The target was the nucleoside diphosphate kinase regulator from Pararhodobacter.

Target sequence: MSTTAQAVKSSAKKNPRIVISEESLAHLEGLADGMLRRHPALADRLYEEIGRARIVAADKMPKDVVGMGSTVVFRDENTGQEKTVTLVYPEEADIARMRVSVTTPIGVALLGLAEGASFYWDTRDNERRMLTILSVTQPDPEG

Starting binder sequence: QSFKEEIREMLYKLIEEFRDEEGMDELIEEAFEMLNEIEDLDEEDVHEDFIKLLKRVKEFAKSEKLQEFLWEIEEEFWELWLTNNQ

Predicted structure:
């Protein structure tokens, strides 16, 4: 039984291409490279999403798409509860401030999703949760 | 399993993995103290105390084996948080 198959999936029918800024691309590729030895399935998933992504200039990033630094509110459709995280690079990860690294299963699942998209999460107990993106807030350029 | 039961399991895993590591006695003692108090704390306090312990343990874990173990513990915690009803 492989836990990597439990990684999150977007809607299977249309699996839309994620959007990545030009400024993030090389950094994300380097992170995927760094994961290959220890977490090859996660690295492959990140590479697959990067490889099929639309690459845009930073000023052309859609405001409703999760990117690096985005704060995301999502709803667990099983319970109706809303949760908030901020997607960051590993150096900025801080579980106490709900800052989740893009190099984690949750982080890879969130990258590039738009408001209204849903993704599935299979728990260790094989319970499937559906999570829906409610809002995406981009960081201010100055912070 | 309840939130507190999951945290208890993670604390036992930390203790088992680090019990023979030099320089970790103080942090292991803190893990045992948390186990003793966990039923008397509300879930927000348990959440905060566990995160503080985990960050301190990560500062002392030098080997690749221990760093990988802690990465897995952190992922268990994120999944617990993601699926918790509170």
């Amino acid at each position: 039984m492989s836990t990597t198959a439990q990684a999150v999936k977007s809607s299977a029918k249309k699996n839309p291409r994620i959007v990545i800024s030009e400024e993030s691309l090389a950094h994300l590729e380097g992170l995927a490279d760094g994961m290959l030895r220890r977490h090859p399935a996660l690295a492959d998933r990140l590479y697959e999403e990067i490889g099929r992504a639309r690459i845009v200039a930073a000023d052309k990033m859609p405001k409703d798409v999760v990117g690096m630094g985005s704060t995301v509110v999502f709803r667990d459709e099983n319970t109706g509860q809303e949760k908030t995280v901020t997607l960051v690079y590993p150096e900025e990860a801080d579980i106490a401030r709900m800052r989740v690294s893009v190099t984690t299963p949750i982080g890879v699942a969130l990258l590039g999703l738009a408001e209204g998209a849903s993704f599935y999460w299979d728990t260790r107990d094989n319970e499937r949760r559906m999570l829906t993106i409610l809002s995406v807030t981009q960081p201010d350029p100055e912070g | 399993q309840s939130f507190k039961e999951e945290i208890r399991e993670m604390l036992y895993k930390l203790i088992e993995e680090f019990r023979d590591e030099e320089g970790m006695d103080e942090l292991i003692e803190e893990a045992f103290e948390m186990l003793n108090e966990i039923e008397d704390l509300d879930e927000e306090d348990v959440h905060e105390d566990f995160i503080k312990l985990l960050k301190r343990v990560k500062e002392f874990a030098k080997s690749e084996k221990l760093q990988e173990f802690l990465w897995e513990i952190e992922e268990e915690f994120w999944e617990l948080w993601l699926t918790n009803n509170q």

All structures and effects described here were computed, and none was measured.

## Step 1: E79G and L82H

Together, E79G and L82H in the binder's fourth helix scored far below the starting design. Glu79 had formed a salt bridge with target Arg124, and Leu82 had rested against target Phe74, Trp121 and Leu131. The variant could not be placed reliably on the target. A polar histidine may suit that hydrophobic patch poorly, and glycine can destabilize a helix, but the effects were not separated.

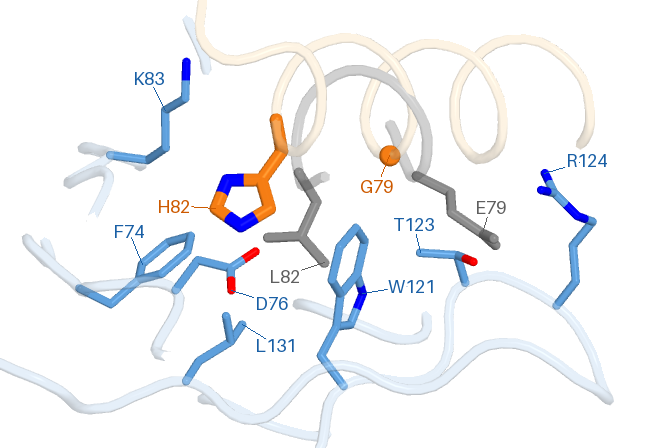
E79G and L82H near target Phe74, Trp121, Arg124 and Leu131, with old side chains gray, new ones orange and target residues blue. Throughout, dashed lines are the polar contacts of just the one model drawn; some don't hold up in repeat predictions, and the text doesn't count them.

## Step 2: T83E

T83E, at the end of helix 4, was predicted to boost binding and was kept. Threonine had only packed against target Arg129. Glutamate formed hydrogen bonds with target Trp121 and the Arg124 backbone, and took over the Arg124 salt bridge from binder Glu79. Its greater reach probably brought these partners within range.

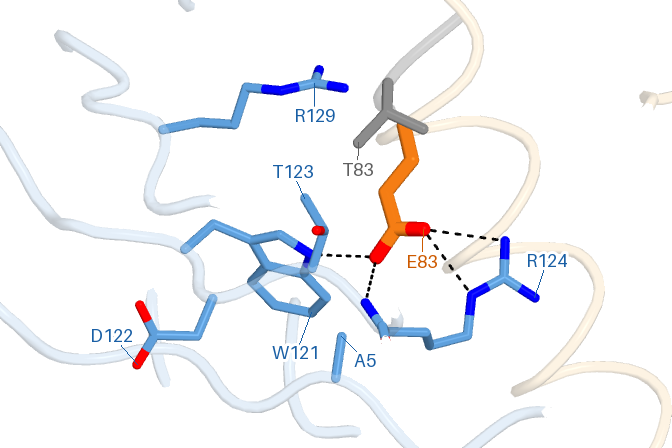
T83E with target Trp121, Thr123, Arg124 and Arg129.

## Step 3: W81V

W81V, also in helix 4, gave a large predicted loss relative to the best design so far. Tryptophan had lain against target Phe74, Lys83 and Met98, whereas the valine variant had no dependable binding pose. Valine was probably too small to cover this surface.

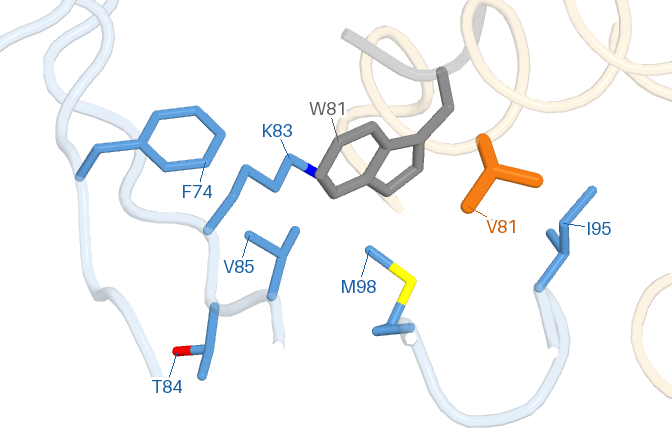
W81V with target Phe74, Lys83 and Met98.

## Step 4: W71N and L80Q

The calculation disfavored the helix 4 pair W71N and L80Q. Trp71 had packed against target His39, Leu42 and Thr104, while asparagine made no lasting contact. Both residues at position 80 only grazed target Arg124. Lost aromatic packing may have contributed, but neither substitution was tested alone.

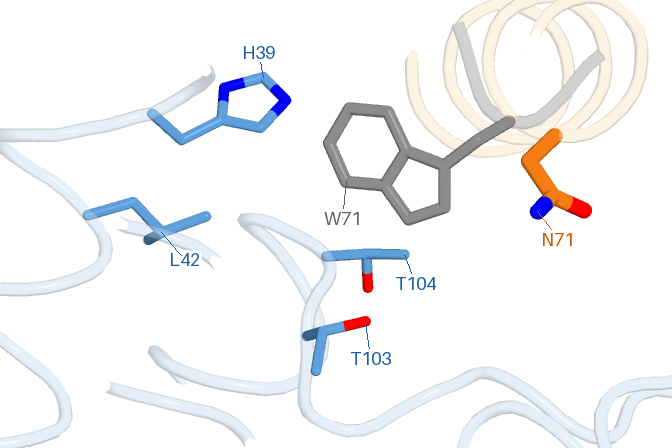
W71N with target His39, Leu42 and Thr104.

## Step 5: E74D

E74D, in helix 4, scored far below the best design so far. Glutamate had merely brushed target Ile95, yet the aspartate variant had no reliable pose. That contact did not explain so large an effect.

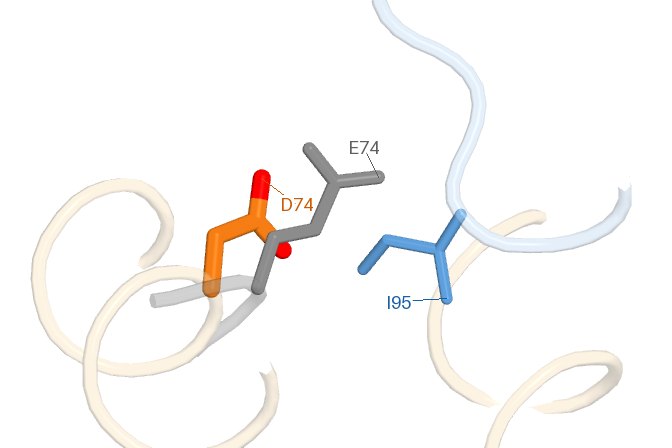
E74D beside target Ile95.

## Step 6: E6R and E75I

E6R in helix 1 and E75I in helix 4 together produced a predicted gain and were carried forward. Ile75 added target Thr104 to the existing Pro105 contact, a plausible setting for a nonpolar side chain. Arg6 packed against target Arg124 despite their like charges, replacing a salt bridge. Binder Glu83 also lost its bridge to Arg124, while binder Glu9 gained one and Gln1 added a hydrogen bond. The credit could not be divided.

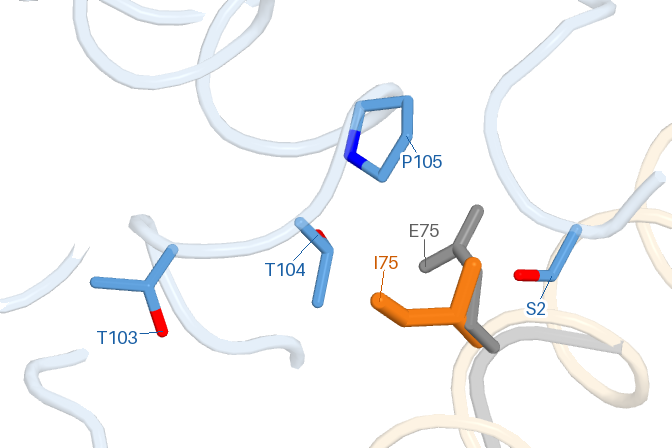
E75I with target Thr103, Thr104 and Pro105.

## Step 7: E68D and E79I

Combining E68D and E79I in helix 4 was predicted to diminish binding. Asp68 gained a salt bridge with target Arg38 but lacked glutamate's hydrogen bond to target His39. Ile79 kept the contact with target Trp121 and also packed against Arg124, which lost its salt bridge to binder Glu9. The new contacts apparently did not offset the lost ones.

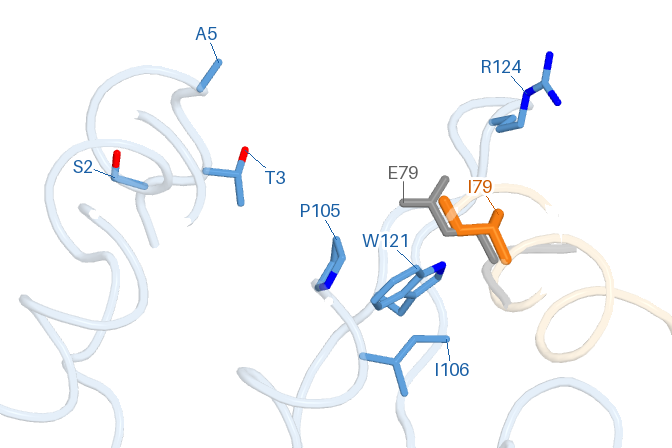
E79I with target Trp121 and Arg124.

## Step 8: E72D

The calculation favored E72D, in helix 4, and it was retained. Glutamate had scarcely reached target His39. Aspartate formed a hydrogen bond with it and a salt bridge with target Arg38, suggesting that the shorter side chain positioned its carboxylate better.

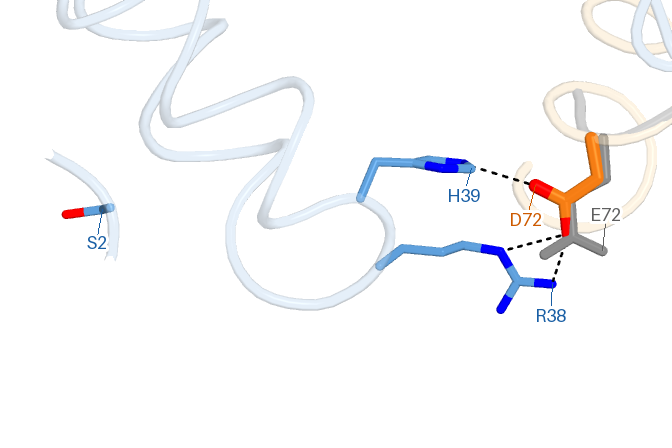
E72D with target Arg38 and His39.

## Step 9: I75W

A large predicted loss followed I75W. Like isoleucine, tryptophan touched target His39 and Pro105, but it exchanged Thr104 for Leu42. Binder Glu83 also lost its hydrogen bond to target Trp121. The bulky ring may have disturbed the seating of helix 4.

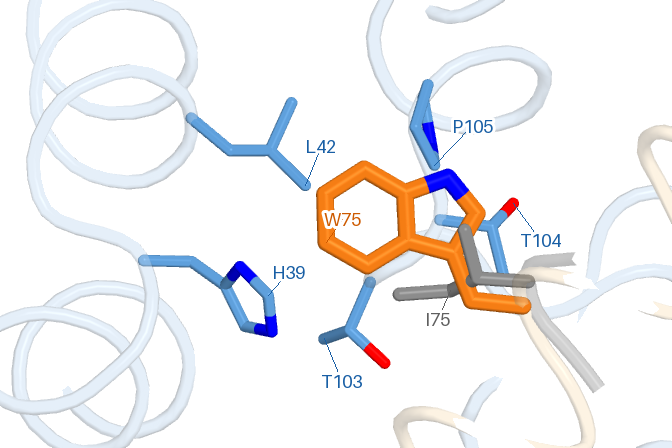
I75W with target His39, Leu42, Thr104 and Pro105.

## Step 10: W78F and E83Y

W78F with E83Y scored far below the best design so far. The smaller Phe78 kept target Val85 and Val100 and gained Ile106, but lost Ile95, Met98 and Arg99. Tyr83 packed against target Trp121, Thr123 and Arg129 without any of glutamate's hydrogen bonds. Either change in helix 4 could have caused the decline.

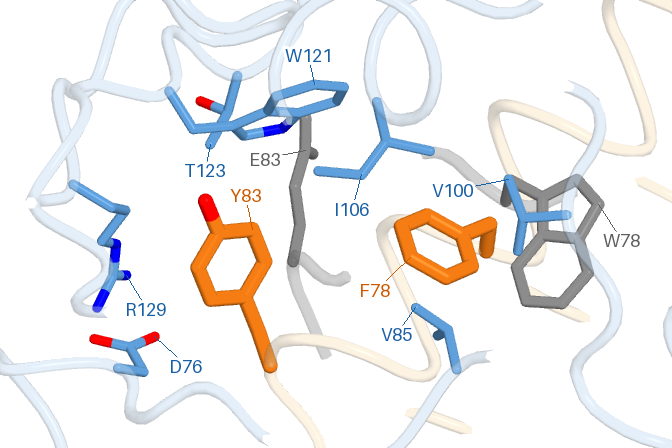
W78F and E83Y with target Val85, Val100, Ile106, Trp121, Thr123 and Arg129.

## Step 11: L54Y and E68F

L54Y in helix 3 and E68F in helix 4 jointly scored above the best design so far and were adopted. Tyr54 packed against target Ile95, which leucine had only skimmed. Phe68 stayed against target Arg38 but gave up the salt bridge glutamate had by then formed. Aromatic rings can pack well on both isoleucine and arginine, so either may have helped.

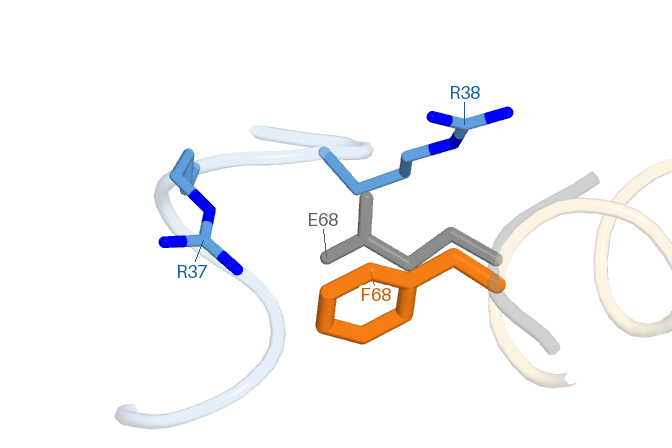
E68F with target Arg37 and Arg38.

## Step 12: F32K

F32K, in helix 2, left predicted binding about the same and was not kept. Neither side chain made a persistent target contact, consistent with a position outside the interface.

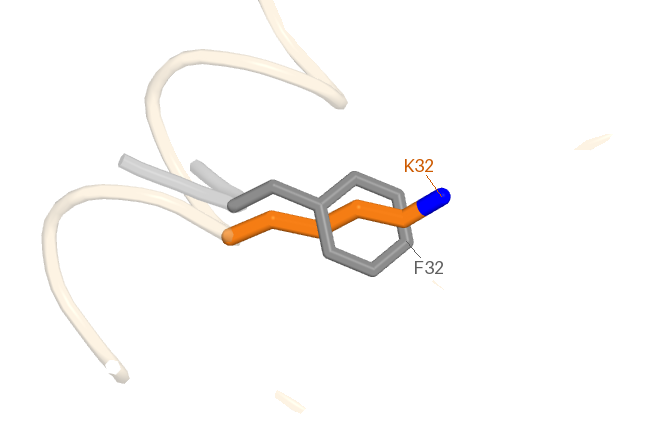
F32K, with no target residue close enough to draw.

## Step 13: E64L

E64L, in helix 4, was strongly disfavored by the calculation. Glutamate had only marginal contact with target Arg37, and leucine had no steady partner. Elsewhere, helix 3 gained contacts around target Ile95, while binder Gln1 and Glu9 lost their bonds to target Arg124. Removing a negative charge near target Arg37 and Arg38 may have shifted the binder, although the local contacts alone did not explain the size of the loss.

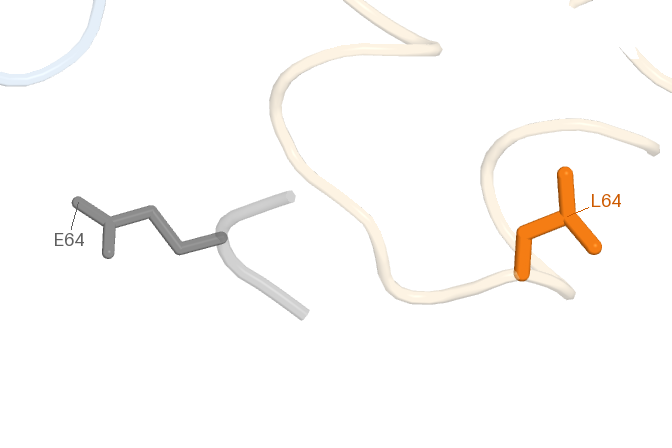
E64L, with the old binder laid onto the new pose and no target residue close enough to draw.

## Step 14: K52E

Predicted binding was essentially unchanged by K52E, which was set aside. Neither lysine nor glutamate at this helix 3 position engaged the target steadily, which probably explained the tolerance of a charge reversal.

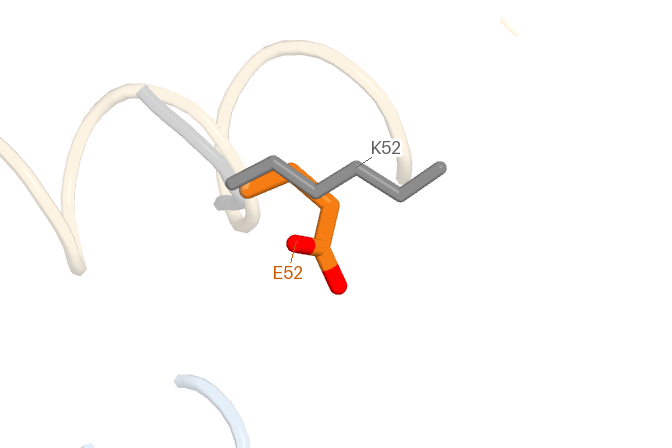
K52E, with no target residue near enough to show.

## Step 15: W71E

W71E scored about level with the best design so far and was not adopted. Tryptophan had packed against target Met35, Arg38, His39 and Thr103, and formed hydrogen bonds with Thr103. Glutamate replaced all of this with a salt bridge to Arg38. Charge pairing may thus have compensated for lost packing, an option unavailable to the neutral asparagine in step 4.

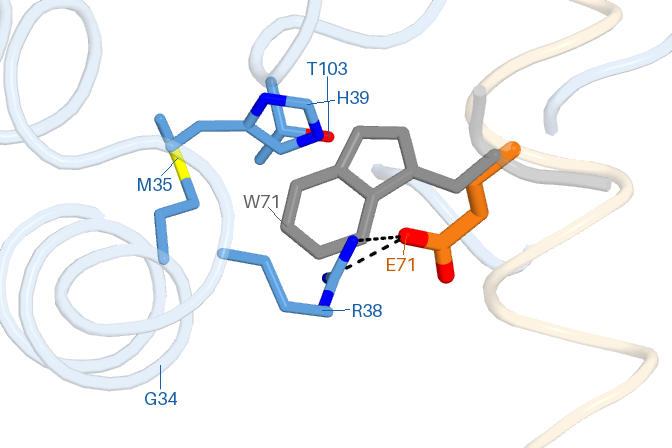
W71E with target Met35, Arg38, His39 and Thr103.

## Step 16: I75M and E83Q

The pair I75M and E83Q resulted in a predicted loss. Met75 preserved isoleucine's contacts with target His39, Thr104 and Pro105. Gln83 still packed against target Thr123 but lost the hydrogen bonds to Trp121, Arg124 and Arg129. The contacts pointed toward position 83, although its effect was not isolated.

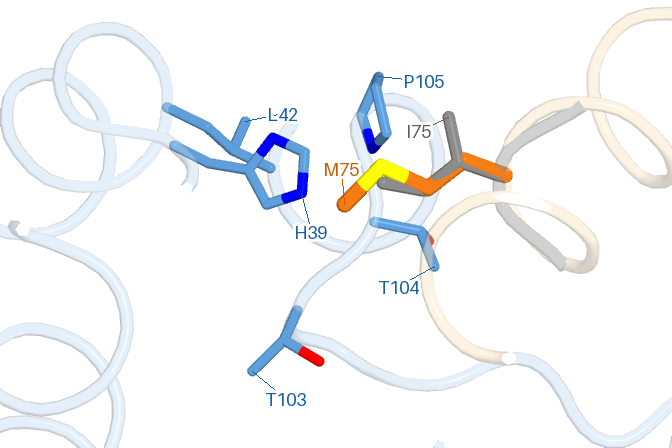
I75M with target His39, Thr104 and Pro105.

## Final design and target preferences

The best design overall came from step 11 and carried E6R, L54Y, E68F, E72D, E75I and T83E. It scored far above the starting design, and its interface was predicted with confidence.

Final binder sequence: QSFKERIREMLYKLIEEFRDEEGMDELIEEAFEMLNEIEDLDEEDVHEDFIKLYKRVKEFAKSEKLQFFLWDIEIEFWELWLENNQ

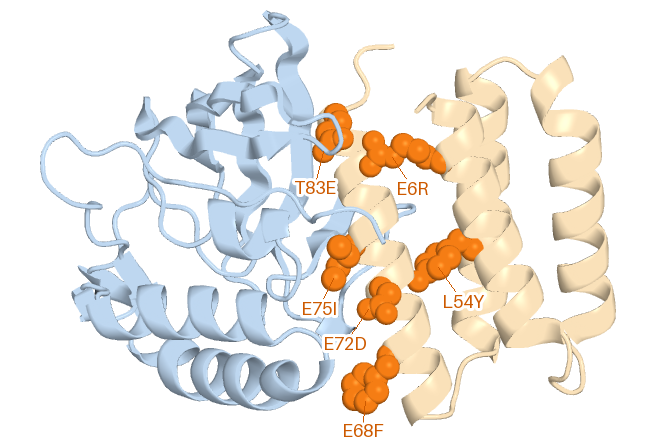
The final complex, with the target pale blue, the binder pale orange and side chains that differ from the start as orange spheres.

The predictions favored a binder whose fourth helix laid large hydrophobic side chains along the target. Binder Trp78 and Trp81 covered the surface around target Val85 and Met98, and binder Leu82 met target Phe74, Trp121 and Leu131. Binder Ile51, Tyr54 and Phe77 gathered around target Ile95. Against target Thr104 and Pro105, binder position 75 did best with a medium-sized nonpolar residue, isoleucine.

Well-placed carboxylates were favored on either side of this core: binder Asp72 at target Arg38 and His39, and binder Glu83 at target Trp121 and the Arg124 backbone. Near target Arg38, binder position 68 accommodated phenylalanine, and position 71 accepted tryptophan or glutamate.

The calculations argued against shrinking binder Trp81 to valine, enlarging position 75 to tryptophan, shortening Glu74 or replacing Glu64 with leucine, even though those glutamates made little direct contact. Changes to binder Trp78, Glu79, Leu82 and Glu83 were also disfavored, but were tested only in pairs.